User: The target is a GST N-terminal domain-containing protein from a Chloroflexota bacterium: MDNADEAVLYGSDESLESTAMVALLNELGVQFEYRRVDRDPAAMREWEQLDGERVPLLRMGKYAIVHGLDRVKVQQLFGWVGC

The starting design is an antibody Fv: VH: EVQLVESGGGLVQPGGSLRLSCAASGFTLSSHSMNWVRQAPGKGLEWVGEILTKKKPPTTHYAESVKGRFTISRDDSKNSLYLQMNSLKTEDTAVYYCARVNVIFTDLLNLSENFDPWGQGTTVTVSS VL: DIVMTQTPLSLSVTPGQPASISCKSSQSLLYSTNRYLLNWVLQKPGQSPQRLIYEASNRFSGVPDRFSGSGSGTDFTLKISRVEAEDVGVYYCMQTLKHYTFGQGTKLEIK

This is the structural model for those sequences.
Amino acid sequence: MDNADEAVLYGSDESLESTAMVALLNELGVQFEYRRVDRDPAAMREWEQLDGERVPLLRMGKYAIVHGLDRVKVQQLFGWVGC
Amino acid sequence: EVQLVESGGGLVQPGGSLRLSCAASGFTLSSHSMNWVRQAPGKGLEWVGEILTKKKPPTTHYAESVKGRFTISRDDSKNSLYLQMNSLKTEDTAVYYCARVNVIFTDLLNLSENFDPWGQGTTVTVSS
Amino acid sequence: DIVMTQTPLSLSVTPGQPASISCKSSQSLLYSTNRYLLNWVLQKPGQSPQRLIYEASNRFSGVPDRFSGSGSGTDFTLKISRVEAEDVGVYYCMQTLKHYTFGQGTKLEIK
Repeated sequence: MDNADEAVLYGSDESLESTAMVALLNELGVQFEYRRVDRDPAAMREWEQLDGERVPLLRMGKYAIVHGLDRVKVQQLFGWVGC
Repeated sequence: EVQLVESGGGLVQPGGSLRLSCAASGFTLSSHSMNWVRQAPGKGLEWVGEILTKKKPPTTHYAESVKGRFTISRDDSKNSLYLQMNSLKTEDTAVYYCARVNVIFTDLLNLSENFDPWGQGTTVTVSS
Repeated sequence: DIVMTQTPLSLSVTPGQPASISCKSSQSLLYSTNRYLLNWVLQKPGQSPQRLIYEASNRFSGVPDRFSGSGSGTDFTLKISRVEAEDVGVYYCMQTLKHYTFGQGTKLEIK
């Protein structure tokens, strides 16, 4: 069973914001694939194609891209905050 | 029409230098990752290096066989890609192609890369 | 880096007969679940290379359906179900996982 149907996170080991995004996604119970732009040439090329200028970059389906650590957008996308 | 045209090939002695050009038309060159690939006479294709698009200065990577001797650059105002080749060896004799990375979205999460188009190639001969 | 090894290096086929080309990588080309970053490229005589297959098994637009790719991990195969005269040339596998590496090429000829 493939669990990569919802999200891909682009990050690096030395990025505190990438680490914080991993923690946030785990806290929210979000399944994601983590791709290392600092170690994986294919991941770096993908990240650049998605107009990545910094890490983290979260891609959720075709239409949802979050640049940087934007906790509010991530929580909104996963319906975490009731209104 | 999307097109790449290499130029600048020629005969050069070992230890010499040469600069190849790759002129792009039909697309903005700086919007795509670009590559140099070479083919020695009667041999297969060998990747030489890449230049990525979004960072300034742009990120480059090279095959071990050319690292330290070859430099890839581009000039946005001329929509052109360059390969500066220094300390040339007879083993660098080849047809040199530039190639554009083209990307296909294969589904909602995934990107797949390919080289398209390729240029026609320019010949470099390193000989005494 | 990843070494790509093709077999055979040369192949002579009667028109209308099938052809099969093997490509082995020195390490797995798995990038994400069930996705292998292996492309096939054709260089026809006197021409620049052209794309055929991406991610092991997917034909590019305009590539005839007699071409099919398969494989996973480190073992990949390109098949031509019925070879035609226009299929002559050199076929390369190419990995895109760690930058790029080509196989040695397989020359396809009509006999």

How does it sit?

Expert: Numbering each chain sequentially, heavy CDR2 and CDR3 and light CDR1 and CDR3 gather around the target helix from Pro41 to Gln49. Heavy CDR3 also reaches the target strands carrying Arg35 and Arg59. All structures and binding changes here are predictions rather than measurements.

User: The first trial is heavy T53K. Thr53 hydrogen-bonds to target Glu48 through both side chain and backbone.

Expert: Computed binding holds steady. Lysine keeps the backbone bond and rests against target Gln49, perhaps offsetting the lost side-chain bond. The start remains the template, the best design so far, on which each trial builds.

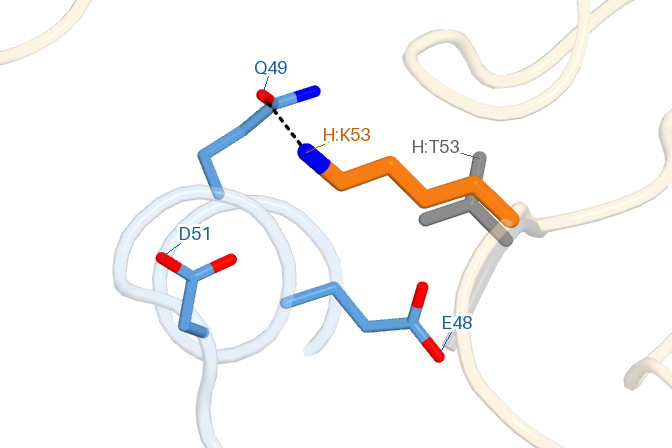
Heavy T53K near target Glu48, Gln49 and Asp51, with the old side chain gray, the new one orange and target residues blue. The close-ups each come from a single predicted structure, whose polar contacts are dashed; the description keeps to bonds found in a majority of the models.

User: What about heavy L109V? Leu109 touches target Glu6 and Ala7, and its backbone bonds to Arg59.

Expert: There is little change in computed binding. Valine meets target Glu6 and Val8 and keeps the backbone bond, so a shorter side chain seems sufficient.

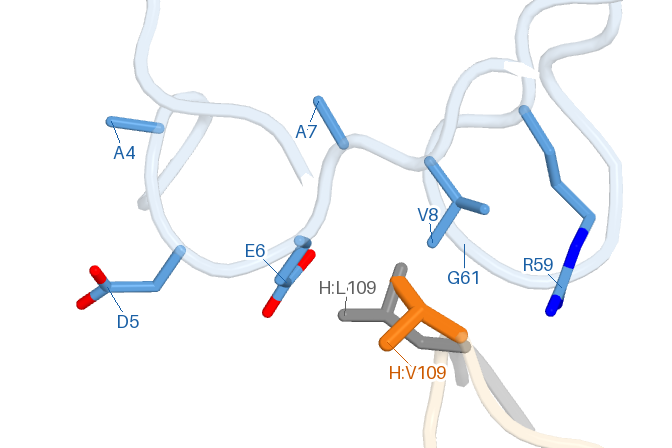
Heavy L109V near target Glu6, Val8 and Arg59.

User: And light H99L, where histidine lies against target Pro41?

Expert: Computed binding goes down. No reliable pose emerges, so new contacts cannot explain it, though a flat ring may suit proline better than a branched chain does.

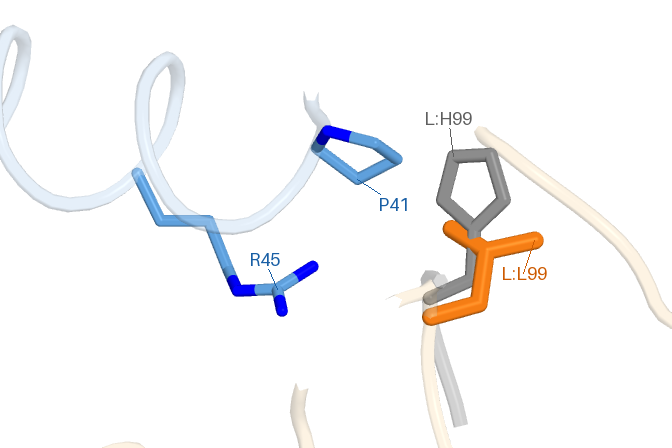
Light H99L near target Pro41 and Arg45.

User: Heavy L109S makes the position beside target Glu6 and Ala7 small and polar. What happens?

Expert: Computed binding stays level. Serine hydrogen-bonds to the backbone of target Glu6, and its own backbone still holds Arg59. That bond probably matters more than a greasy side chain.

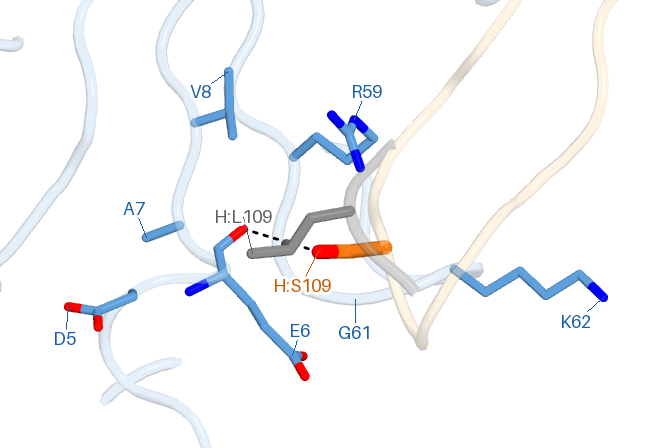
Heavy L109S near target Glu6, Ala7 and Arg59.

User: Suppose that leucine changes through heavy L109F, alongside light Y31H. Tyr31 contacts target Arg35, Ala42 and Glu46, hydrogen-bonding to the glutamate.

Expert: The pair sends computed binding down, with no dependable pose. Histidine may fall short of the glutamate, or phenylalanine may crowd the strand, but neither swap can be singled out.

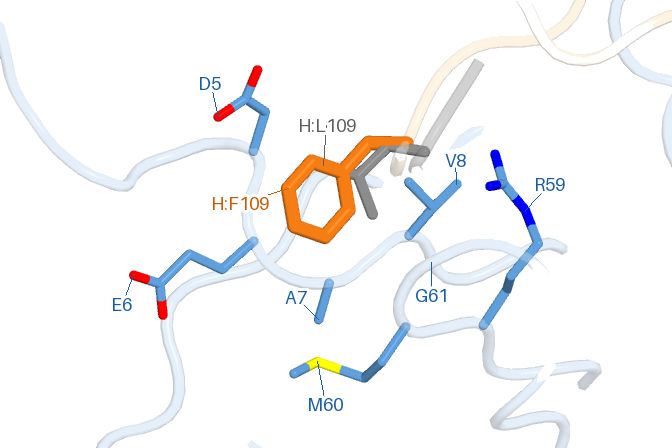
Heavy L109F near target Glu6, Val8 and Arg59.

User: How about heavy N110D with heavy E113D? Asn110 hydrogen-bonds to target Arg35, and Glu113 forms a salt bridge with target Arg45.

Expert: Computed binding goes down, and the antibody's placement is uncertain. Aspartates look complementary to arginines, so reach or geometry may count for more than charge alone. The template is still the start.

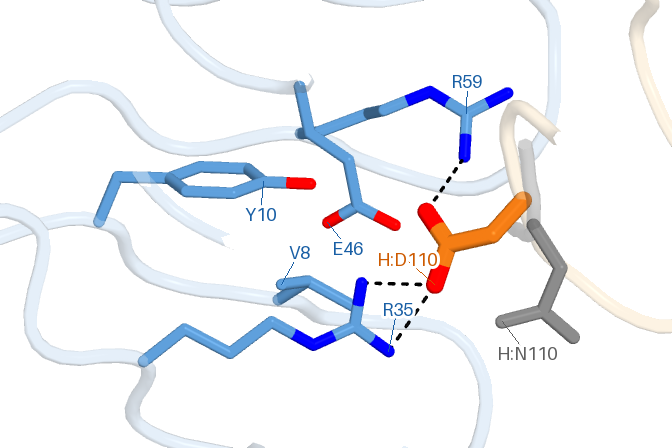
Heavy N110D near target Arg35, Glu46 and Arg59.

User: What does light K98G do? Lys98 only grazes target Arg39 and Pro41.

Expert: Computed binding goes up sharply, and this becomes the template. The Gly98 backbone hydrogen-bonds to target Arg45, while light Leu97 gains a backbone-to-backbone bond with target Ala42. Glycine's flexibility probably lets the loop settle against the helix, and removing a positive charge near arginines may help.

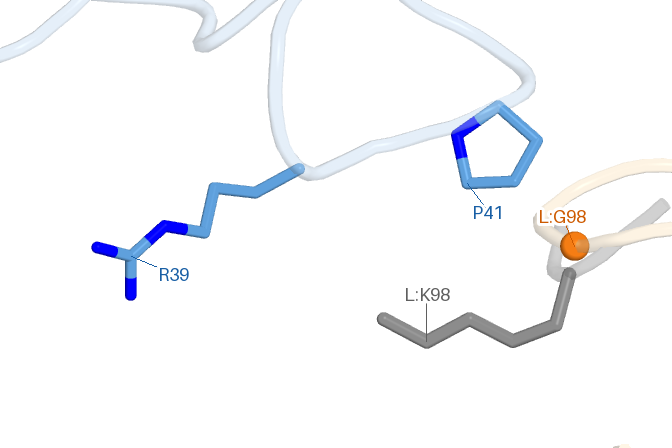
Light K98G near target Arg39 and Pro41.

User: And heavy E113D alone, shortening the acid paired with target Arg45?

Expert: Computed binding is essentially unchanged, so glutamate stays. Aspartate hardly reaches the arginine, suggesting this salt bridge is dispensable here. That casts suspicion on heavy N110D in the earlier pair, although the template differed.

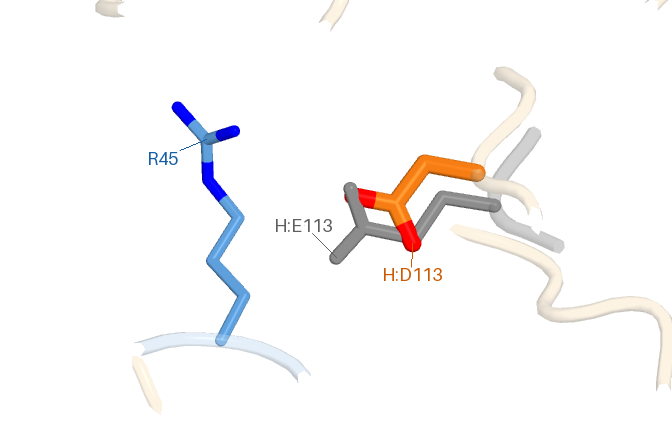
Heavy E113D near target Arg45.

User: Take heavy L109T with heavy L111H. Leu109 now touches target Glu6 and Gly61, while Leu111 touches target Glu46 and Leu50.

Expert: They leave computed binding about where it was, and neither is kept. Threonine preserves its position's contacts, including the backbone bond to target Arg59. Histidine retains target Glu46 but loses Leu50, apparently at little net cost.

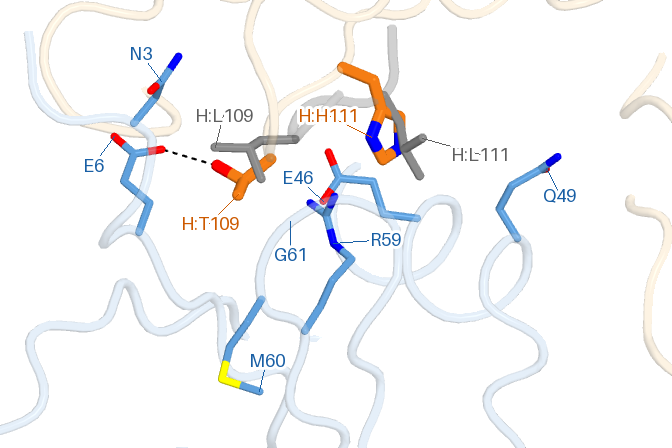
Heavy L109T and L111H near target Glu6, Glu46 and Arg59.

User: What of heavy K55F with light G98E? Lys55 leans on target Trp47, and Gly98 has that backbone bond to target Arg45.

Expert: Computed binding goes down steeply, without a trustworthy pose. Glutamate could disturb the light loop's fit, or phenylalanine could suit the acidic helix end less well than lysine. The trial cannot separate them.

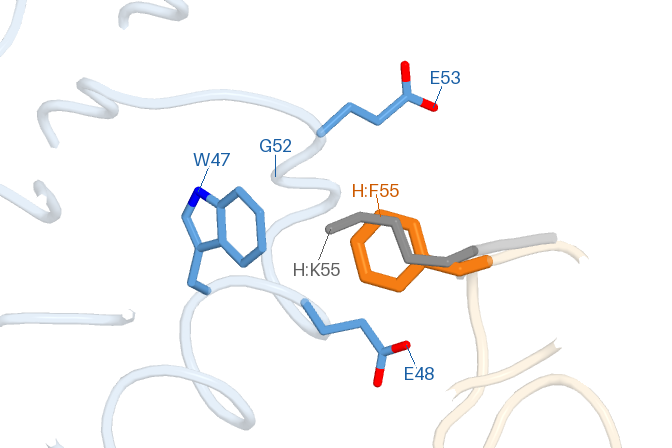
Heavy K55F near target Trp47, Glu48 and Glu53.

User: Light Y31V replaces the tyrosine lying across target Arg35, Ala42 and Glu46. How does it fare?

Expert: This swap takes computed binding a long way down. New contacts cannot be assigned, but valine has neither the broad ring nor the hydroxyl that bonds to the glutamate, a likely reason.

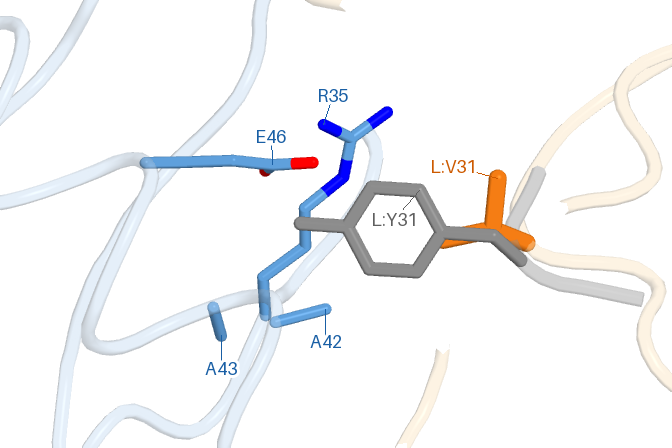
Light Y31V near target Arg35, Ala42 and Glu46.

User: And heavy L52M, where leucine sits against target Arg45 and Glu48?

Expert: Computed binding hardly moves, so leucine stays. Methionine keeps both contacts and also reaches target Met44, suggesting either hydrophobic chain covers this patch adequately.

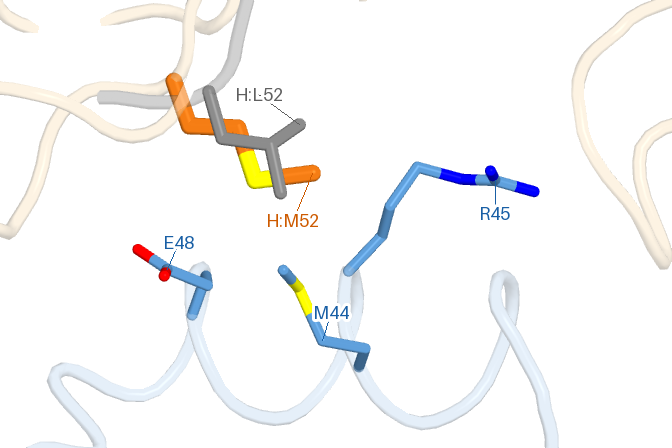
Heavy L52M near target Met44, Arg45 and Glu48.

User: Consider heavy V103L with light G98S. Val103 touches target Gln49, and Gly98 bonds to target Arg45.

Expert: Computed binding goes up, and both swaps enter the template. Leu103 spans target Glu46 and Gln49, whereas Ser98 loses the backbone bond and just brushes target Pro41. Leucine's reach may outweigh that loss, though this trial alone cannot assign credit.

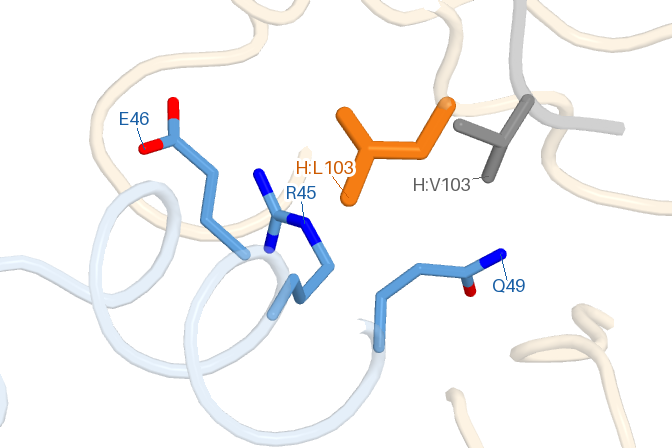
Heavy V103L near target Arg45, Glu46 and Gln49.

User: What about heavy T59V with light Y100W? Thr59 hydrogen-bonds to target Glu48, while Tyr100 lies against target Arg45 and hydrogen-bonds to it.

Expert: Together they drive computed binding far down. Valine touches target Met44 and tryptophan still meets the arginine, but both hydrogen bonds vanish, along with some heavy CDR3 packing. One or both hydroxyls probably matter.

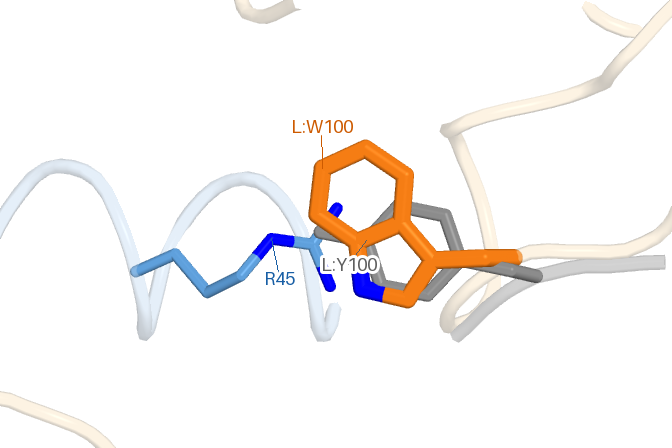
Light Y100W near target Arg45.

User: Heavy S33I enlarges a serine that only skims target Arg45. What follows?

Expert: Computed binding stays much the same, and so the template stands. Isoleucine presses against the arginine while heavy Leu52 loses touch with it, perhaps an even trade.

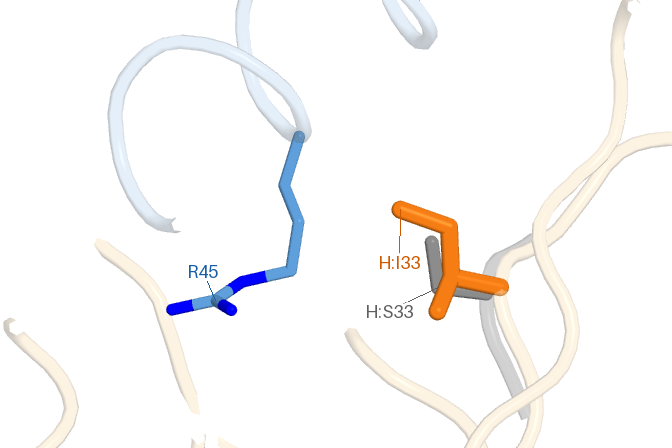
Heavy S33I near target Arg45.

User: And light S98G, at the serine brushing target Pro41?

Expert: Computed binding goes up, making this the template. The backbone bond to target Arg45 returns, heavy His61 meets target Met44, and heavy Leu109 meets target Ala7. Glycine again seems to let the loop fit. Only heavy V103L separates this design from the earlier Gly98 template, which supports a contribution from leucine too.

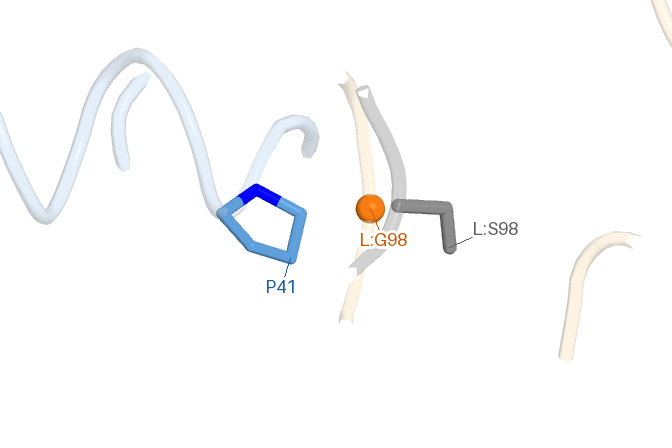
Light S98G near target Pro41.

User: Which design is best overall?

Expert: The one carrying heavy V103L and light K98G: VH: EVQLVESGGGLVQPGGSLRLSCAASGFTLSSHSMNWVRQAPGKGLEWVGEILTKKKPPTTHYAESVKGRFTISRDDSKNSLYLQMNSLKTEDTAVYYCARVNLIFTDLLNLSENFDPWGQGTTVTVSS VL: DIVMTQTPLSLSVTPGQPASISCKSSQSLLYSTNRYLLNWVLQKPGQSPQRLIYEASNRFSGVPDRFSGSGSGTDFTLKISRVEAEDVGVYYCMQTLGHYTFGQGTKLEIK

Its computed binding is far above the start's, and its interface is predicted with moderate confidence.

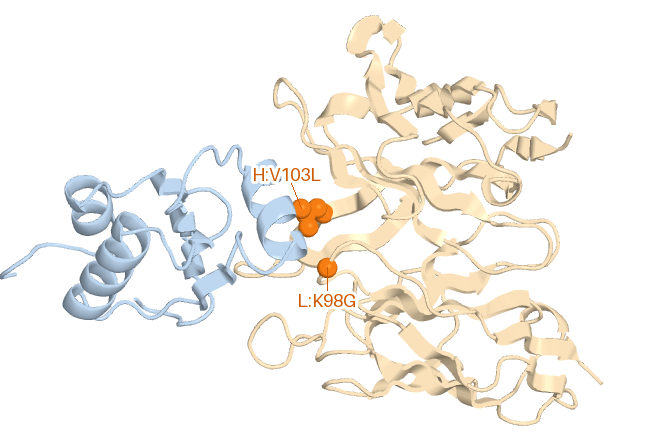
The whole final complex, with the target pale blue, the antibody pale orange and side chains that differ from the start as orange spheres.

User: So what does this target want from a binder?

Expert: The predictions favor surrounding target Arg45 with backbone bonds from light Thr96 and Gly98, the ring and hydroxyl of light Tyr100, and the acids heavy Glu50 and Glu113, although the latter tolerates shortening. Along the same helix, they favor light Tyr31 at target Glu46, light His99 at target Pro41, and heavy Leu103 across target Glu46 and Gln49.

Heavy 109 holds target Arg59 through its backbone and accepts several small or medium side chains, while the swaps at heavy 33, 52 and 53 bring no predicted gain. The predictions argue against replacing glycine at light 98 or trading the rings at light 31 and 99 for aliphatic chains. More tentatively, since the evidence comes from paired swaps, they favor keeping heavy Lys55, heavy Asn110, and the hydroxyls of heavy Thr59 and light Tyr100.